Q: A phenylalanine on one of the target's helices meets both a CDR and the framework of the starting nanobody. What are the two proteins?

A: The target is a DUF370 domain-containing protein from candidate-phyla bacteria, and the binder is a 120-residue VHH. All structures and outcomes here are predictions from a model, with no experiment behind them.

Q: Here is the target: MKTLHIGQGVFFGEHEVIGIFSSISLNSDFLEKMKEERKIRNESEKQKSLALIDKKGKVLLYFSRINAGSLIKRITE

And the starting nanobody, numbered sequentially rather than by an antibody scheme: EVQLAESGGGLVEPGGSLRLSCAASGRISSIISMGWGRQAPGKQRELVATISRWGRPFYVDSVKGRFTISRDNAKNTVYLQMNSLKPEDTAVYYCNAWGGRDPDDNGVSWGQGTQVTVSS

How do they meet?

A: The phenylalanine is target F30, covered by binder L47 and F58. Binder I32 and W98 lie against nonpolar residues around target I20 and I72, while binder R56 and D61 form salt bridges with target D54 and K33. This design is the first template. Each variant is made from the current template and compared with it.

Q: Take I32F/S52L. In CDR1, I32 packs against target G19, I20, I72 and I75, and in CDR2, S52 rests on target I18. What happens?

A: The variant is a poorer predicted binder, with no reliable pose. Both side chains grow, so crowding is plausible, but neither can be singled out.

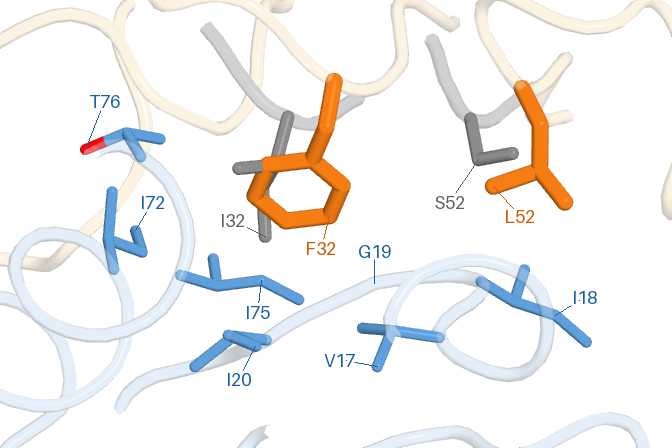
I32F/S52L near target I18, I20, I72 and I75, with old side chains gray, new ones orange and target residues blue. Here and below, any dashes link polar atoms that lie close in one sampled model; only those that persist from model to model count as bonds in the text.

Q: What about V108E, where the CDR3 valine only grazes target S25?

A: Predicted binding is about the same. The glutamate hydrogen-bonds to target S25, but binder W98 stops packing there, so the gain and loss may cancel.

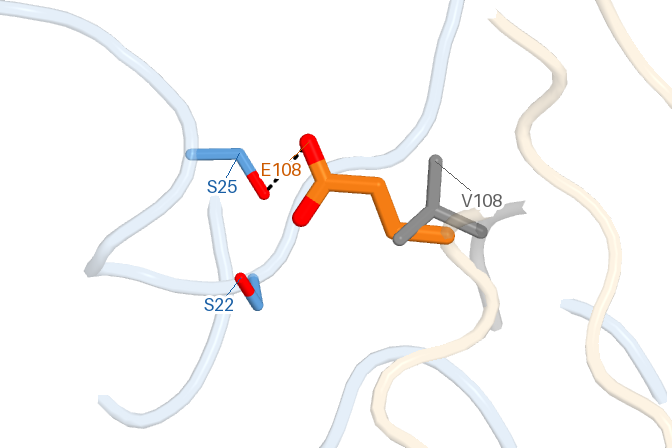
V108E beside target S22 and S25.

Q: W54 in CDR2 lies against target E14 and H15. How does W54T fare?

A: It is a poorer predicted binder, and its placement is uncertain. In this template, the broad indole ring may be needed to steady that edge of the interface.

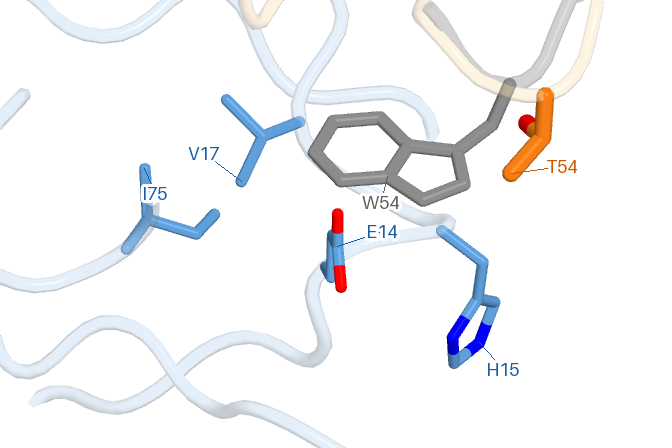
W54T with target E14, H15, V17 and I75.

Q: And S30A/F58L? Binder S30 in CDR1 touches target T76, and F58 in CDR2 covers target F30, L52 and V59.

A: This gives a poorer predicted binder that does not dock convincingly. Leucine may cover the hydrophobic patch less fully than an aromatic ring, though S30A could contribute.

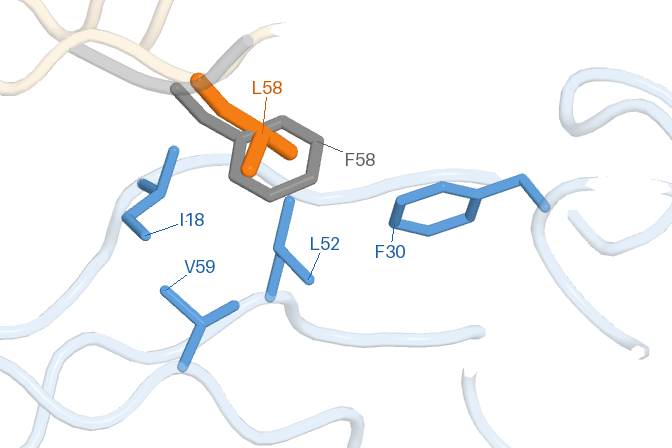
F58L with target I18, F30, L52 and V59.

Q: P103 in CDR3 brushes target N67, G69, S70 and K73. What does P103Y do?

A: It makes no clear difference to predicted binding. The tyrosine only skims target N67 and G69, so its ring apparently finds little to bury against. Elsewhere, binder V60 picks up target F30.

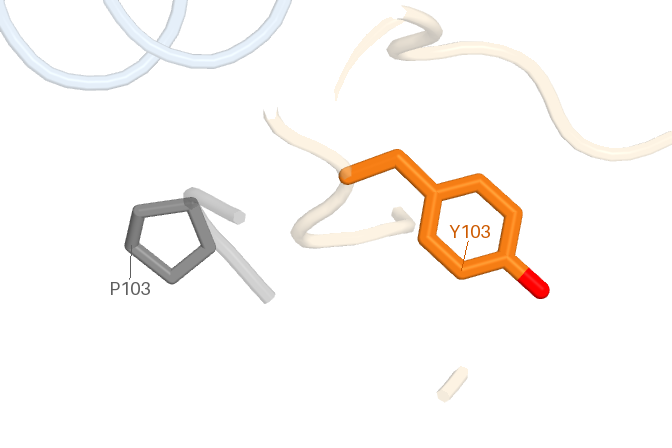
P103Y, with the old binder laid onto the new pose and no target residue close enough to draw.

Q: S30R/P103R replaces the serine on target T76 and that same lightly touching proline. What follows?

A: The variant is neither a better nor a poorer predicted binder. R30 hydrogen-bonds to the backbone of target G69 but sits near the positive target K73, which may offset the bond. R103 makes no lasting contact.

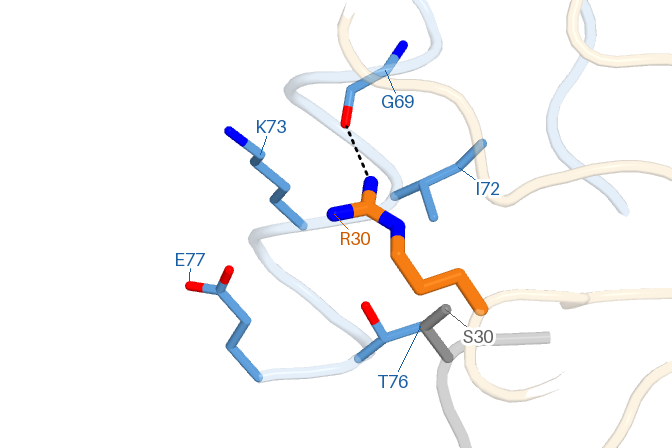
S30R near target G69, I72, K73 and T76.

Q: G99S/D105P is all in CDR3. G99 barely reaches target I72, and D105 has no stable contact. How does it compare?

A: It is a better predicted binder and becomes the template. S99 only grazes target G69 and I72, but the backbone of P105 hydrogen-bonds to that of target G69. Binder L47, T50 and V60 gain packing on target L26, F21 and F30, respectively. Losing a glycine and adding a proline may both stiffen the loop in a useful shape, so the credit stays shared.

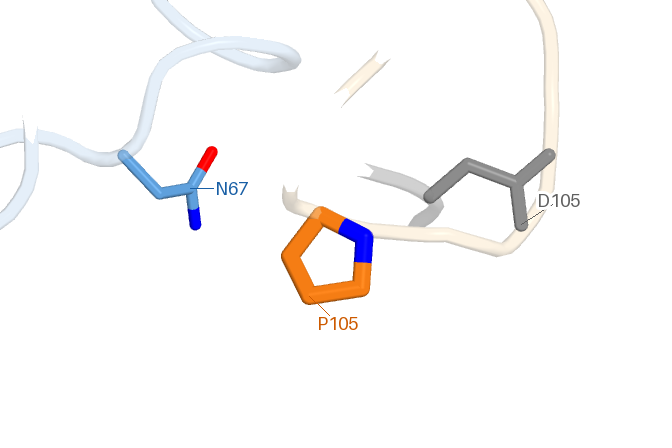
D105P beside target N67.

Q: Now S33D/G100N. S33 in CDR1 skims target I18 and G19, and G100 in CDR3 skims target G69, I72 and K73.

A: The result is a much poorer predicted binder, without a trustworthy pose. Aspartate may put a charge against a nonpolar strand, and asparagine may not fit where glycine does. Either could be responsible.

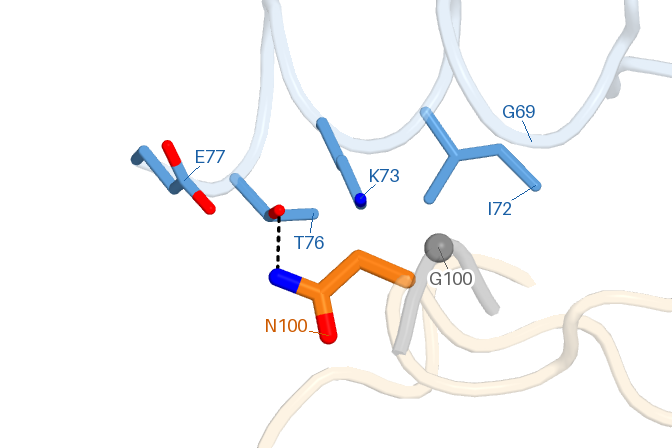
G100N near target G69, I72, K73 and T76.

Q: What of S30N/F58V? Binder S30 now just grazes target I72 and T76, while F58 still covers target F30, L52 and V59.

A: This too is a far poorer predicted binder, and no dependable complex emerges. Valine probably leaves the patch underfilled, although the effect of S30N cannot be separated out.

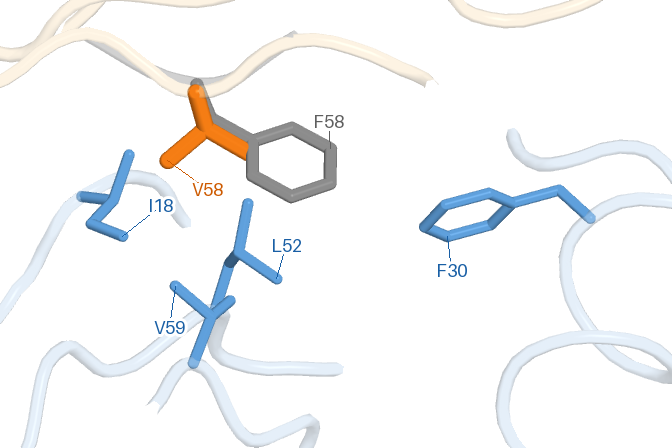
F58V, laid onto the earlier design's pose, with target I18, F30, L52 and V59.

Q: P57I/F58I changes that phenylalanine and the CDR2 proline before it, which lightly touches target I18. What is the outcome?

A: A much poorer predicted binder, again with no settled pose. Isoleucine is hydrophobic but lacks the ring's flat face, and removing the proline may also loosen the loop.

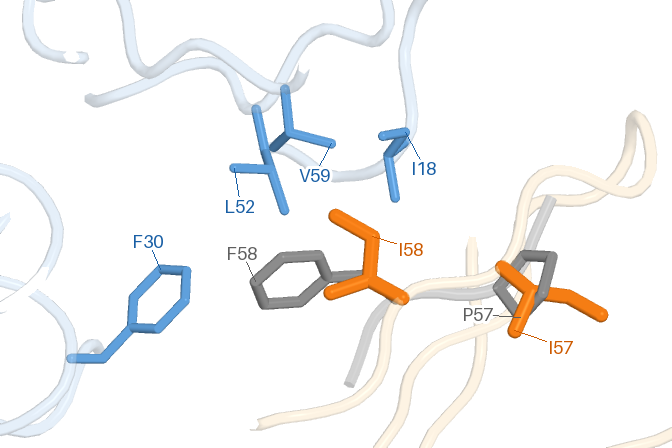
P57I/F58I with target I18, F30, L52 and V59.

Q: Consider I32F/W98H. I32 packs on target I20, I72 and I75, and W98 in CDR3 on target I20, F21, S22 and S25.

A: The pair makes a better predicted binder and is carried forward. F32 lies against target V17, G19, I75 and T76, while H98 keeps the packing on target F21 and hydrogen-bonds to S25. The framework joins in, with Q44 hydrogen-bonding to target S28 and the L47 backbone to target N27.

The smaller ring at 98 may make room for the larger one at 32. That would fit the poorer result of I32F/S52L, which retains W98, but S52L and the different template leave the question open.

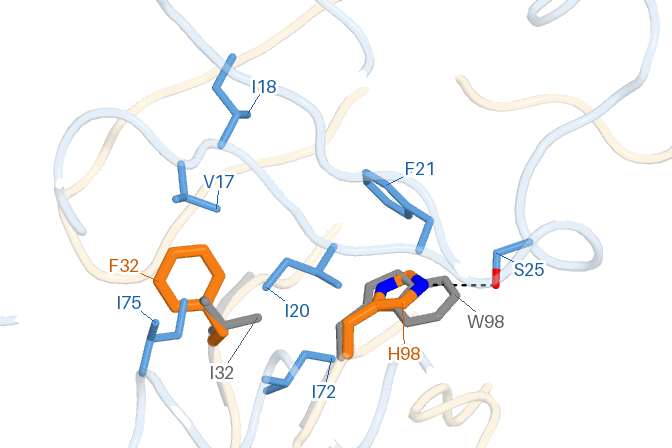
I32F/W98H with target V17, I20, F21, S25, I72 and I75.

Q: And F58I/G100N? F58 now contacts target I18 as well as F30, L52 and V59, and G100 remains just in reach of target G69, I72 and K73.

A: The variant is a far poorer predicted binder and cannot be placed with confidence. Both mutations appear in earlier unfavorable pairs, so lost aromatic packing and a crowded CDR3 both remain possible causes.

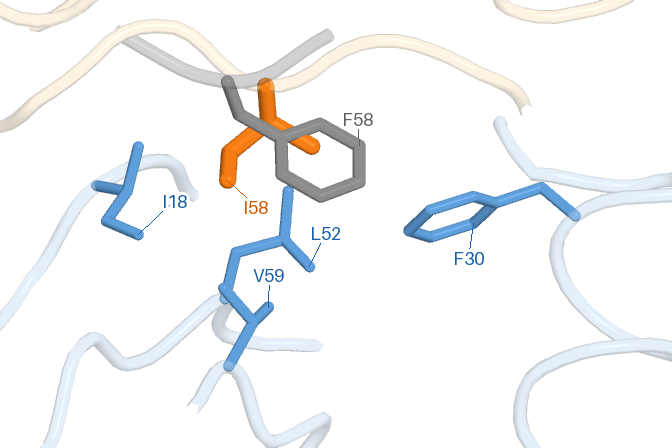
F58I with target I18, F30, L52 and V59.

Q: H98 packs on target F21 and hydrogen-bonds to S25. What happens with H98Q?

A: Glutamine yields a poorer predicted binder. It packs on target I20, F21 and I72 and bonds to the I20 backbone, and binder S33 gains a bond to the backbone of target I18. However, the bond to target S25 goes, as do binder Q44's bonds to target S28 and F32's packing on target G19. The compact ring may hold the binder at a more favorable angle.

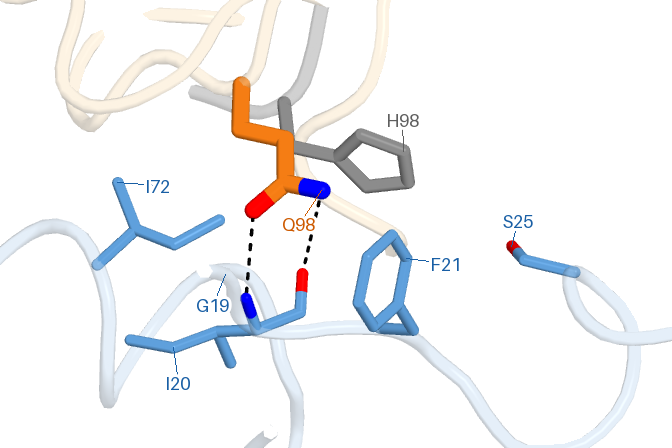
H98Q with target G19, I20, F21, S25 and I72.

Q: W54T comes up on this template, where W54 still lies on target E14 and H15. How does it do?

A: Here it is a better predicted binder, and it becomes the template. T54 packs on target E14, and binder F32 now reaches E14 too. The same mutation is unfavorable in the starting design, so its effect depends on the background. With F32 nearby and additional contacts elsewhere, the tryptophan may have turned from a support into an obstacle.

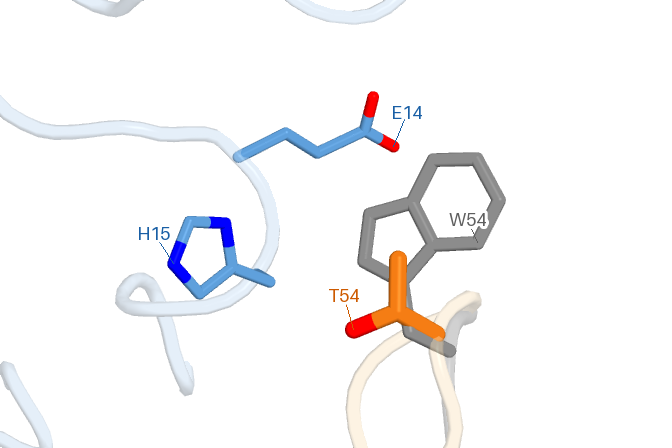
W54T beside target E14 and H15.

Q: Next is F32T/N106R. F32 spans target E14, V17, G19, I75 and T76. N106 in CDR3 packs on target S22 and I24 and hydrogen-bonds to S22.

A: This is a much poorer predicted binder. T32 retains only target I75 and T76, and R106 keeps the packing without the hydrogen bond. Binder H98 gains a bond to the backbone of target I20, but framework contacts with target N27 and S28 are lost. Both mutations give up local interactions, so both may matter.

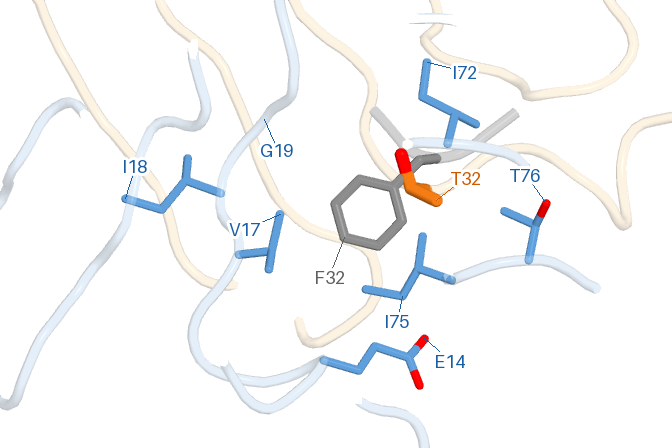
F32T with target E14, V17, G19, I75 and T76.

Q: What about G100T alone, where the glycine faintly touches target G69, I72 and K73?

A: It produces a far poorer predicted binder. Threonine does pack on target I72 and K73, but binder F32 loses target E14, and Q44 loses target N27 and the S28 backbone. A side chain here may push the binder out of position, or the loop may need glycine's backbone freedom. Either would also fit the variants containing G100N.

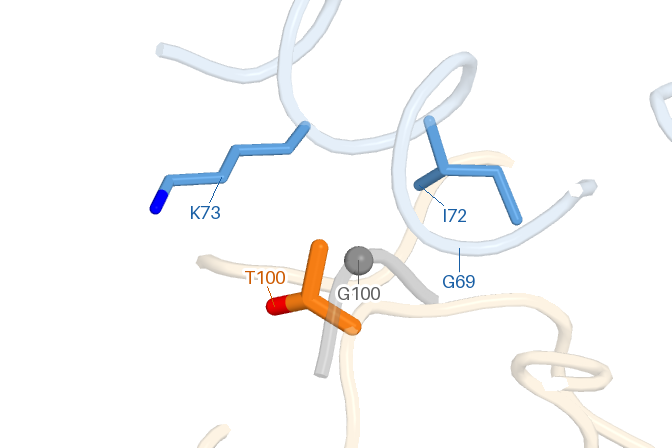
G100T against target G69, I72 and K73.

Q: S30D/I31A alters CDR1, where S30 grazes target I72 and T76 and I31 grazes T76. What is predicted?

A: A much poorer binder, by that prediction. Neither new residue holds a contact, binder H98 loses its bond to target S25, and Q44 loses target N27 and the S28 backbone. The slight original contacts hardly explain so large a drop, and a change in loop shape is only a guess.

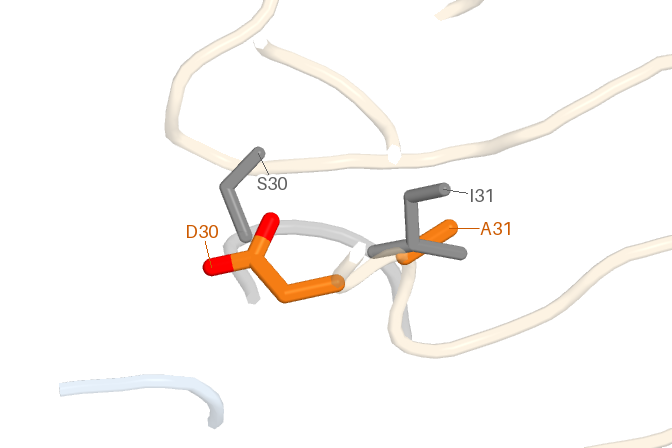
S30D/I31A, with the old binder laid onto the new pose and no target residue close enough to draw.

Q: Take R53E/P105E. R53 in CDR2 forms a salt bridge with target E14, bonds to the I75 backbone and packs on T76, though it sits near the positive K2. P105 packs on target N67 and makes backbone bonds with A68 and G69.

A: The variant is a far poorer predicted binder. E53 faces target E14 with a like charge, and E105 keeps only the backbone bond to target G69. Binder H98 gains a bond to the target I20 backbone, while F32 and Q44 lose contacts. Repulsion and a looser CDR3 are both plausible causes.

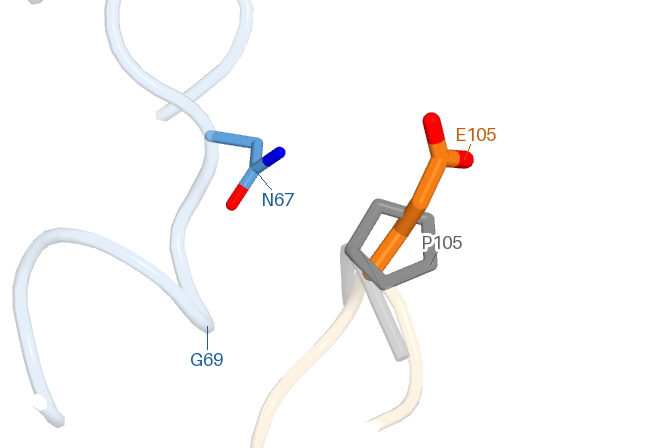
P105E beside target N67 and G69.

Q: And I31R, replacing the isoleucine that lightly touches target T76?

A: Arginine here makes a much poorer predicted binder. It finds no steady partner. Binder H98 gains contacts with target I20 and I72, but F32 loses target E14, and Q44 loses target N27 and the S28 backbone. Together with S30D/I31A, this suggests that I31 supports the shape of CDR1, which its target contacts would not reveal.

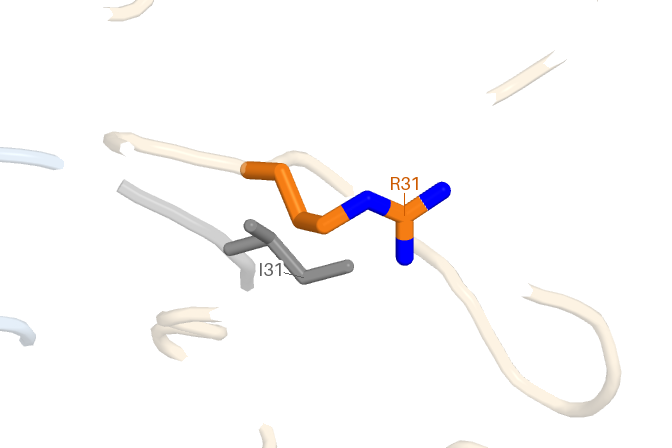
I31R, with no target residue close enough to draw.

Q: Which design comes out best overall?

A: The one carrying I32F/W54T/W98H/G99S/D105P. It is a far better predicted binder than the starting nanobody, and its interface is modelled with confidence.

Its sequence is: EVQLAESGGGLVEPGGSLRLSCAASGRISSIFSMGWGRQAPGKQRELVATISRTGRPFYVDSVKGRFTISRDNAKNTVYLQMNSLKPEDTAVYYCNAHSGRDPDPNGVSWGQGTQVTVSS

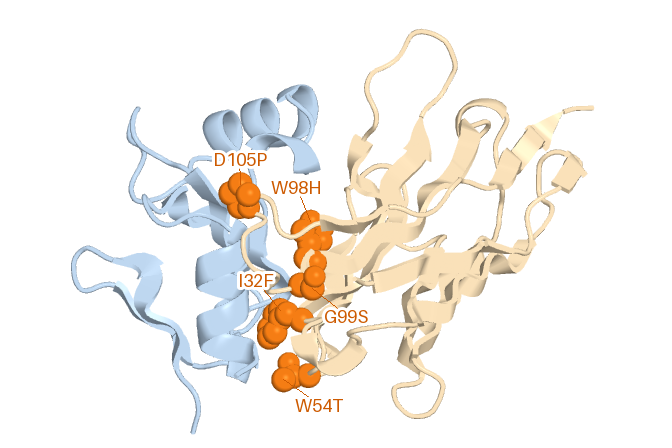
The whole final complex, with the target pale blue, the binder pale orange and side chains that differ from the start as orange spheres.

Q: So what does this target want from a binder?

A: The predictions favor aromatic rings on its nonpolar patches, with binder F58 over target I18, F30, L52 and V59, and binder F32 near target V17 and I75. They favor histidine over glutamine at binder 98, packing on target F21 and bonding to S25. In that setting, the small T54 is preferred to tryptophan.

In CDR3, they favor S99 with P105, whose backbone meets target A68 and G69, and the best design keeps N106 bonded to target S22. Binder R53, R56, D61 and D102 offer complementary charges to target E14, D54, K33 and K73, though none is varied alone. Framework Q44 and L47 extend the interface to target L26, N27 and S28, and the loss of Q44 contacts repeatedly accompanies poorer predicted binding.

The predictions argue against a side chain at binder 100 and against replacing I31, although both positions scarcely touch the target. They also disfavor aliphatic residues at 58, threonine at 32 and glutamate at 53, each seen only alongside another mutation. The changes at binder 103 and 108 bring no clear gain, and a new contact tends to be a poor trade when established ones are lost elsewhere.